# A minibinder against a DUF934 domain

The starting design is a 63-residue minibinder that sits against a DUF934 domain-containing protein from Cellvibrionales.

Target sequence: MPKLIKNNAAQDNSWVTIADQEGLAKADLANGKYLVPLELWQQNTELHNANIGVWLNGDTNPSLLTQQLKSAPAIAIEFSAFADGRGFSLARILREDCDFSGELQATGEYMQDQLYYLKRCGFDAFAVPDDANIDSMLASLQDFTNNYQASHDEPRPLFRRR

Starting design: MKLGNRTEVEKPYYTLVFEKTEEGYFIYVYDEDGELEYEFLFFAFEDIHDYAQAFFGVDVEDN

This is the structural model for those sequences.
Amino acid sequence: MPKLIKNNAAQDNSWVTIADQEGLAKADLANGKYLVPLELWQQNTELHNANIGVWLNGDTNPSLLTQQLKSAPAIAIEFSAFADGRGFSLARILREDCDFSGELQATGEYMQDQLYYLKRCGFDAFAVPDDANIDSMLASLQDFTNNYQASHDEPRPLFRRR
Amino acid sequence: MKLGNRTEVEKPYYTLVFEKTEEGYFIYVYDEDGELEYEFLFFAFEDIHDYAQAFFGVDVEDN
């Protein structure tokens, strides 16, 4: 069962991601909570309800992020790799330029030592990878000051300290 | 430091290369053998500035 870290606790991740128009047409939208690609959500105003959130990734054109997104219950940003920093930019635009105050979920290929930085960018929900240690992730989110200070004094970056 | 189009920073166990392109801002991380280990991409200068400071301890300025 997929897990989500939110409000300093793990919970079930009830969001199901729809990949494209074909998946949208097949989904039972009356029964469940779904994340729909940004352009499909924008093109289909009948999707704008409490059970339908928005999915983005680093290929998303930032100019498509408008204040219409304030009505979404959740937005998930999927990282194709932990080195793909475009998702940080999208999160900042959503929080600062679009005034989005709903759930902002980090999903996909991020690293545990990025969790504090993701939180600083405006993420408040974190999809838990199948093989992750949830207690370790929770500790990383609570120990943000020590992680920051260690980065300044350590000659190796955090993701190389194995 | 100020970012040119391509700026190199040596660290004890890796080398950073900062590159400003039409696609965005890159940080390339090369290991001790000179092999490219990571390629970070950001849309905006503020993002690469914040990331470089937080994870590499490097303070960069836009040129």

The binder's fourth strand makes backbone hydrogen bonds, through Leu41, with the target's Ala83, Gly85 and Arg86. The following loop and helix face the target's Ser89, Arg92 and Tyr117, while several aromatic binder residues meet the target's loop from Pro155 to Arg160.

All structures and outcomes here come from computation, not measurement. Each mutant is compared with the template, the best design up to that point.

## Isoleucine in place of Tyr13, leucine in place of Phe40

These mutations are expected to weaken binding. In the template, Tyr13 lies against the target's Pro155 and Arg156, and Phe40 against its Phe82, Ala83 and Phe159. The mutant cannot be placed reliably. Smaller aliphatic side chains may cover these surfaces less well, though either change could be responsible.

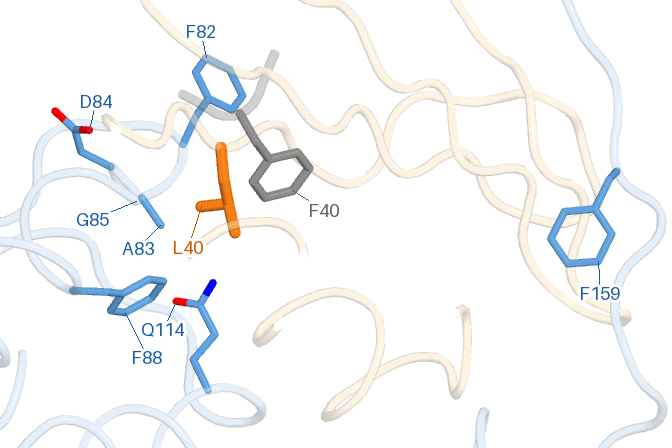
Leucine in place of Phe40 near the target's Phe82, Ala83 and Phe159, with the old side chain gray, the new orange and target residues blue. Here and below, any dashes link polar atoms that lie close in one sampled model; the description keeps to bonds found in a majority of the models.

## Glutamine in place of Phe40, lysine in place of Phe42

This mutant is seemingly a far weaker binder in the model, and its position is uncertain. The template's Phe42 rests on the target's Gly85 and Phe88, so it and Phe40 flank the backbone pairing with nonpolar contacts. Burying an amide and a charge there would probably be costly.

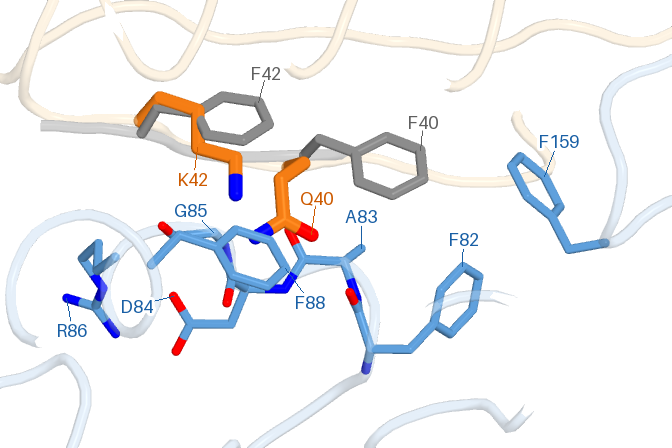
Glutamine in place of Phe40 and lysine in place of Phe42, laid onto the template's pose near the target's Phe82, Phe88 and Phe159.

## Lysine in place of Phe56

Predicted affinity trails the template's by a wide margin. Phe56 meets the target's Pro157 and Phe159, and with lysine no dependable arrangement emerges. This single mutation suggests that a flexible, charged side chain is a poor substitute for a ring against these nonpolar partners.

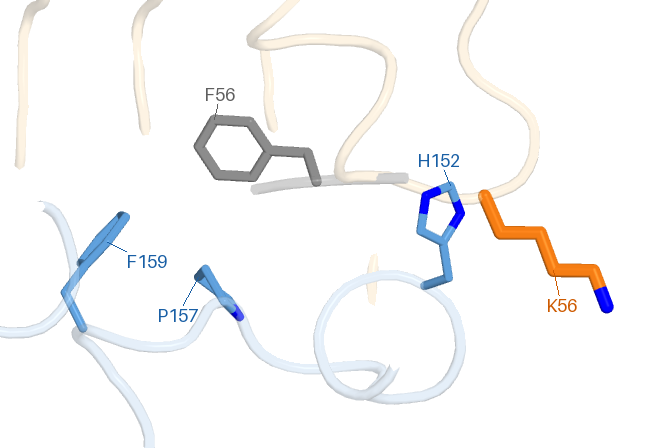
Lysine in place of Phe56, laid onto the template's pose beside the target's Pro157 and Phe159.

## Asparagine in place of Asp47, tyrosine in place of Phe55

Modelled engagement of the target wanes. In the binder's helix, Asp47 hydrogen-bonds to the target's Ser89 and forms a salt bridge with its Arg92, while Phe55 touches its Gln114 and Tyr117. The mutant's placement is doubtful, and either the lost charge or the added hydroxyl could be the cause.

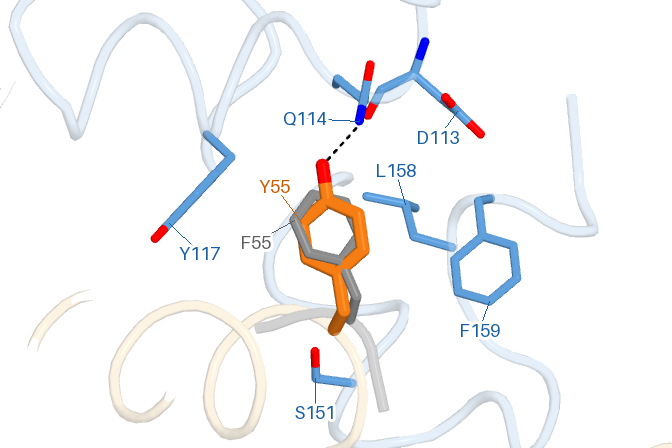
Tyrosine in place of Phe55 near the target's Gln114, Tyr117 and Phe159.

## Arginine in place of Glu8

There is reason to expect binding that is neither stronger nor weaker. Neither side chain at this first-strand position keeps contact with the target, which may be why reversing the charge matters so little. The template stays.

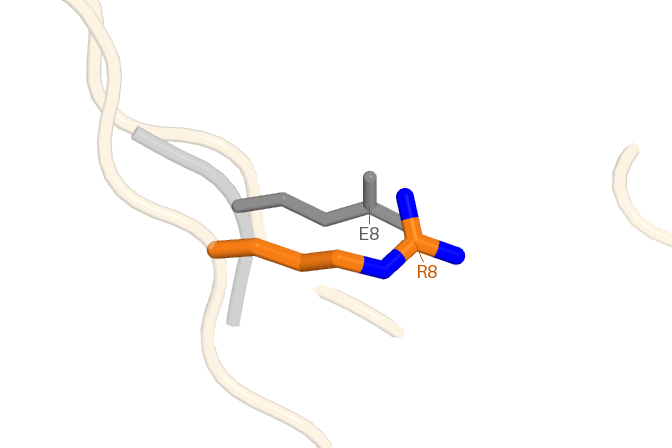
Arginine in place of Glu8, with no target residue near enough to draw.

## Leucine in place of Glu37, tyrosine in place of Phe43

The modelled mutant appears to be a weaker binder. Leucine cannot keep Glu37's salt bridge with the target's Arg160, and tyrosine adds a hydroxyl to a ring set among the target's Pro62, Arg86, Ser89 and Leu90. Without a trustworthy structure, the two effects cannot be separated.

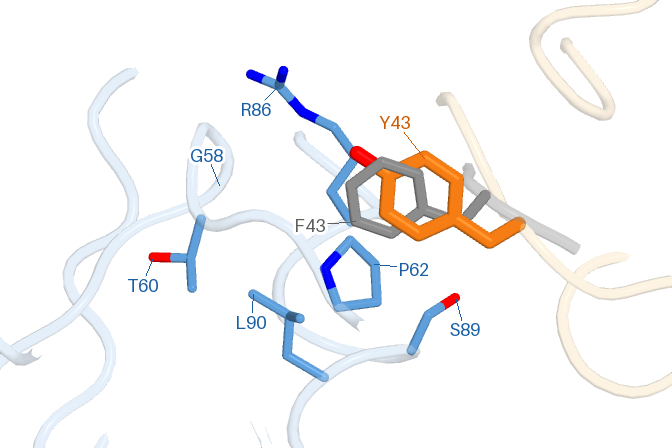
Tyrosine in place of Phe43 among the target's Pro62, Arg86, Ser89 and Leu90.

## Phenylalanine in place of Tyr38, aspartate in place of Glu46

Predicted affinity about equals the template's. Phe38 keeps the contacts with the target's Phe82 and Phe159, so the hydroxyl seems dispensable. The shorter Asp46 loses the salt bridge to the target's Arg92, while the binder's Ala54 gains contact with the target's Tyr148. Neither mutation is kept.

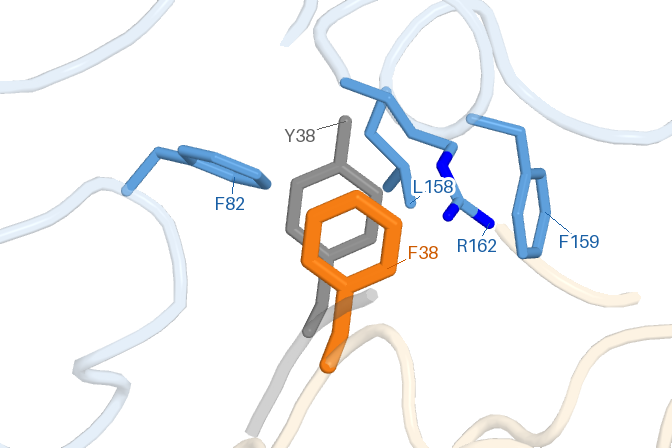
Phenylalanine in place of Tyr38 beside the target's Phe82 and Phe159.

## Arginine in place of Leu41

Predicted engagement intensifies, and this mutant becomes the template. Arg41 preserves the backbone hydrogen bonds and, like leucine, lies against the target's Arg86. It also brings like charges together, so the contacts do not explain the gain.

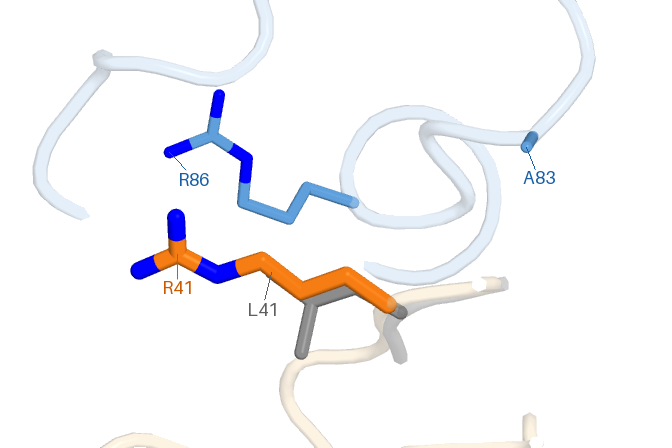
Arginine in place of Leu41 beside the target's Ala83 and Arg86.

## Isoleucine in place of Arg41, tyrosine in place of Phe43

This pair is expected to make binding weaker. Ile41 retains the backbone pairing and adds contact with the target's Asp84, while Tyr43 gains hydrogen bonds to the backbone of the target's Gly58 and Thr60. The binder also shifts on the target. Isoleucine's branching near the backbone may contribute, but that is untested alone.

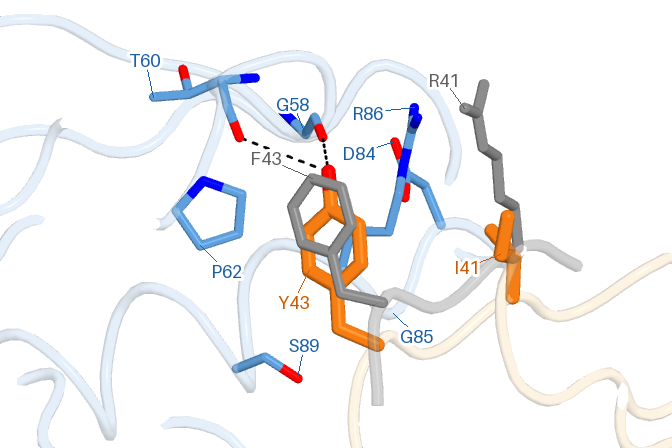
Isoleucine in place of Arg41 and tyrosine in place of Phe43 near the target's Gly58, Thr60, Asp84 and Arg86.

## Tryptophan in place of Phe43, glutamine in place of Asp47

In the model, this mutant is seemingly a weaker binder. Trp43 keeps the old ring's neighbors and hydrogen-bonds to the backbone of the target's Gly58. Gln47 still bonds to the target's Ser89 but gives up the salt bridge with its Arg92, which the binder's Glu46 now engages. The binder's Tyr51 and Ala54 also lose contacts with the target's Tyr117. Extra bulk or lost charge may unsettle the helix.

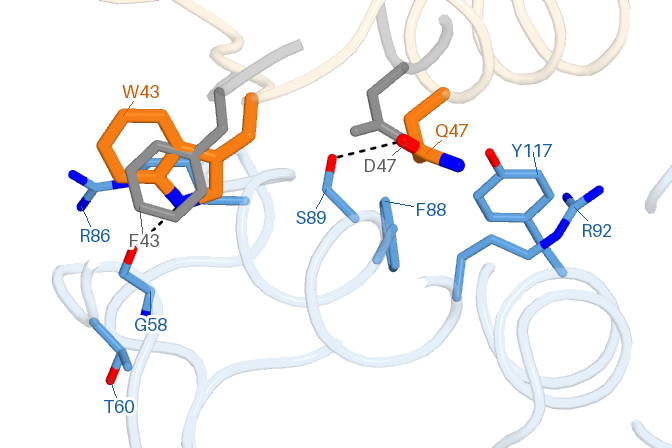
Tryptophan in place of Phe43 and glutamine in place of Asp47 near the target's Gly58, Ser89 and Arg92.

## Methionine in place of Phe40, tryptophan in place of Phe55

Computed affinity falls short of the template's. Trp55 reaches farther, to the target's Leu158 and Phe159, but Met40 loses the target's Phe82 and Phe159, keeping only its Ala83. The backbone bond from the binder's Arg41 to that alanine disappears, as does the bond from the binder's Tyr51 to the target's Gln114. These losses plausibly outweigh the added reach.

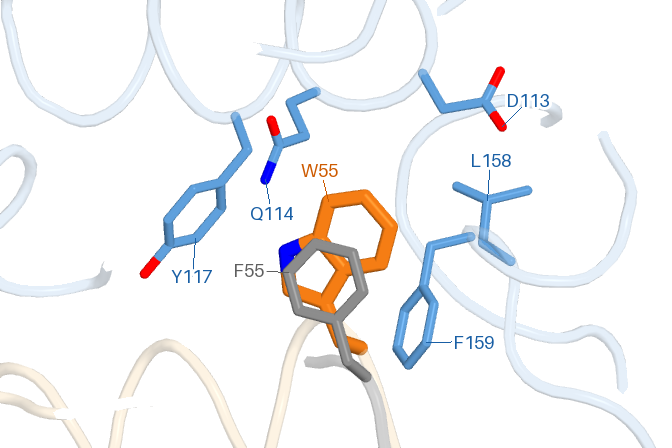
Tryptophan in place of Phe55 near the target's Tyr117, Leu158 and Phe159.

## Tyrosine in place of Phe43, asparagine in place of Asp50

Modelled engagement strengthens, and both mutations enter the template. Tyr43 keeps the ring contacts and bonds to the backbone of the target's Gly58 and Thr60. Asn50 only grazes the target's Tyr117 and gives up Asp50's salt bridge to the target's Arg92, which passes to the binder's Glu46. Tyrosine also appeared in mutants predicted to be weaker, so any benefit seems to depend on the accompanying changes.

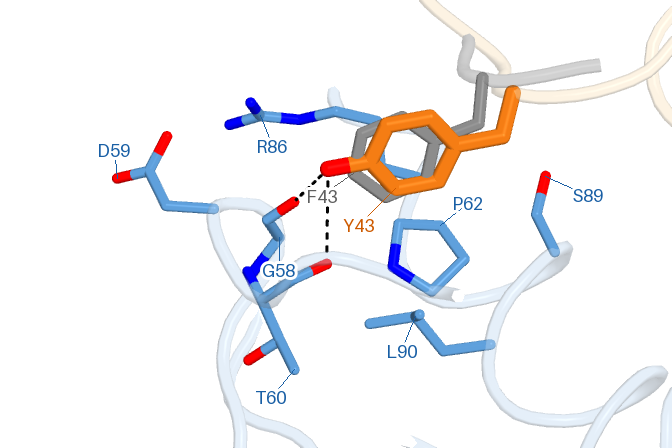
Tyrosine in place of Phe43 near the target's Gly58, Thr60 and Pro62.

## Glutamine in place of Arg41, phenylalanine in place of Tyr43

There is reason to expect weaker binding. Gln41 keeps the backbone pairing and removes the like charge beside the target's Arg86. Phe43 cannot bond to the target's Gly58 and Thr60, a plausible cost, although glutamine may share the responsibility.

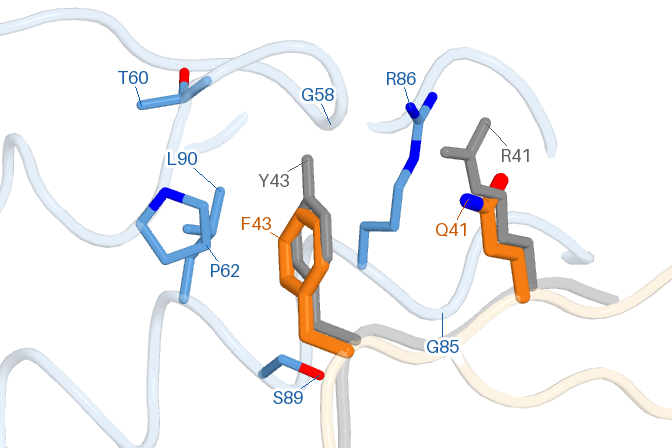
Glutamine in place of Arg41 and phenylalanine in place of Tyr43 near the target's Gly58, Thr60 and Arg86.

## Glutamine in place of Asn5, leucine in place of Arg41

This mutant is modelled as a stronger binder and becomes the template. Position 5 has no lasting target contact with either residue. Leu41 keeps the backbone pairing without a like charge beside the target's Arg86, while the binder's Tyr14 and Phe55 gain contacts with the target's Arg160 and Phe159, respectively. Since arginine earlier outperformed leucine, charge relief alone is an inadequate explanation, and Gln5 or the altered background may matter.

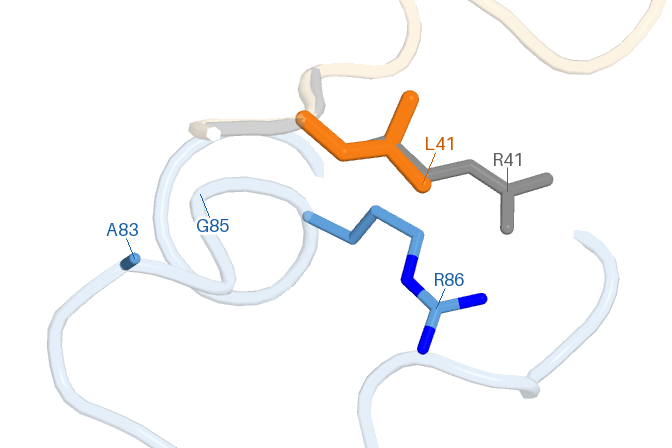
Leucine in place of Arg41 beside the target's Ala83, Gly85 and Arg86.

## Glutamine in place of Tyr13

Predicted affinity roughly matches the template's. Gln13 gives up tyrosine's contacts with the target's Pro155, Arg156 and Arg160, while the binder's Phe55 picks up the target's Leu158. The ring at this loop position therefore seems dispensable here, though the template retains it.

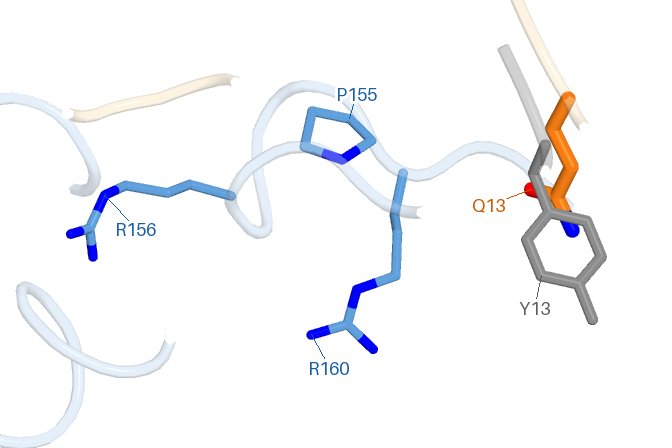
Glutamine in place of Tyr13 near the target's Pro155, Arg156 and Arg160.

## Isoleucine in place of Thr7, arginine in place of Glu8

Computed engagement intensifies, and both mutations are carried forward. Neither position touches the target consistently, and the binder's Tyr14 loses contact with the target's Arg160, so the contacts offer no explanation. Arg8 alone made little difference in the starting design, which hints at an indirect effect of Ile7 or of the combination.

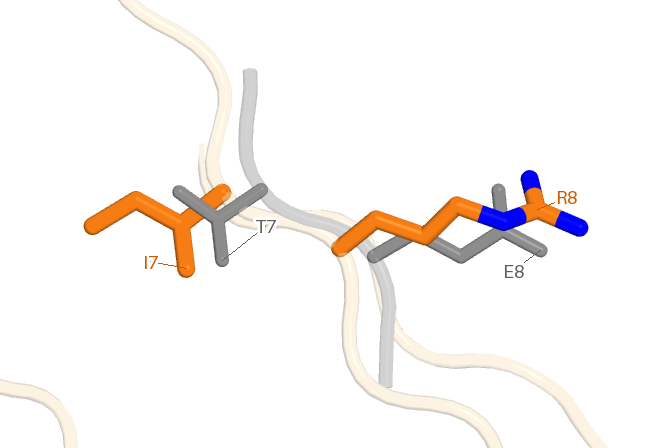
Isoleucine in place of Thr7 and arginine in place of Glu8, with no target residue near enough to draw.

## Leucine in place of Glu37, glutamate in place of Asp59

Binding is expected to stay about the same, and the template stands. Leu37 trades the salt bridge with the target's Arg160 for contact with its Phe159. That ring also gains the binder's Tyr14 and Val29 as neighbors while losing Phe40, so nonpolar contact may offset the lost ion pair. The binder's position 59 remains out of regular contact.

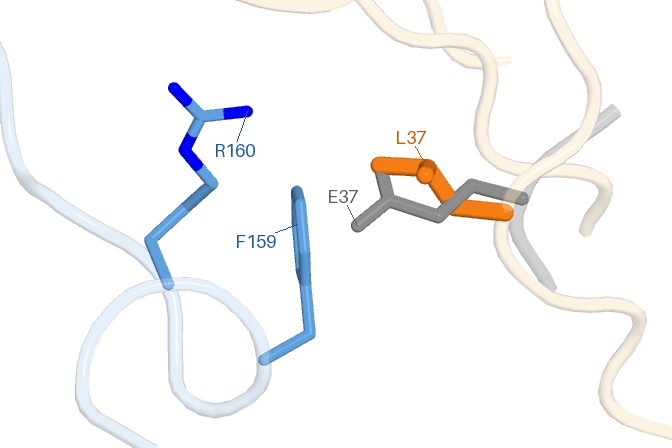
Leucine in place of Glu37 beside the target's Phe159 and Arg160.

## The resulting design

The best design carries glutamine in place of Asn5, isoleucine in place of Thr7, arginine in place of Glu8, tyrosine in place of Phe43 and asparagine in place of Asp50. Its interface is modelled with confidence, and its predicted binding is far better than the starting design's.

Final design: MKLGQRIRVEKPYYTLVFEKTEEGYFIYVYDEDGELEYEFLFYAFEDIHNYAQAFFGVDVEDN

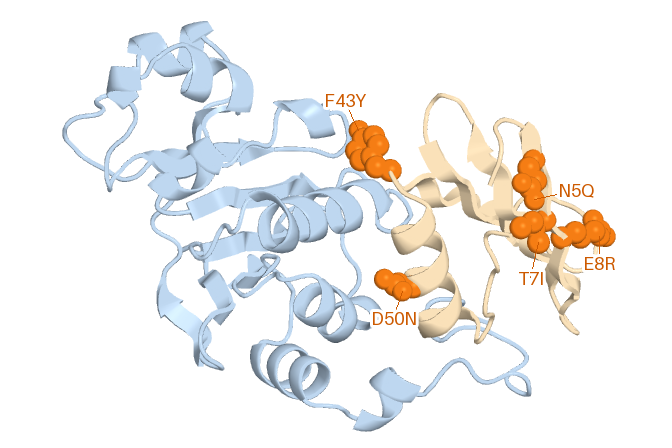
The final complex, with the target pale blue, the binder pale orange and the side chains that differ from the start as orange spheres.

## What this target wants from a binder

The predictions favor a strand whose position 41 pairs with the backbone of the target's Ala83, Gly85 and Arg86. Leucine and arginine both serve there, depending on context. Around it they favor aromatic binder residues: Phe40 and either tyrosine or phenylalanine at 38 against the target's Phe82 and Phe159, Phe42 against its Phe88, Tyr51 and Phe55 against its Gln114 and Tyr117, and Phe56 against its Pro157 and Phe159.

The favored polar contacts are those of the binder's Asp47 with the target's Ser89 and Arg92, and of Tyr43, here accompanied by Asn50, with the backbone of the target's Gly58 and Thr60. The binder's Tyr13, Glu37 and Glu46 appear more replaceable.

The clearest change to avoid is lysine at binder position 56. The predictions also disfavor mutants that remove the rings at 40 or 42, neutralize Asp47 or enlarge Phe55, although each was tested only alongside another mutation.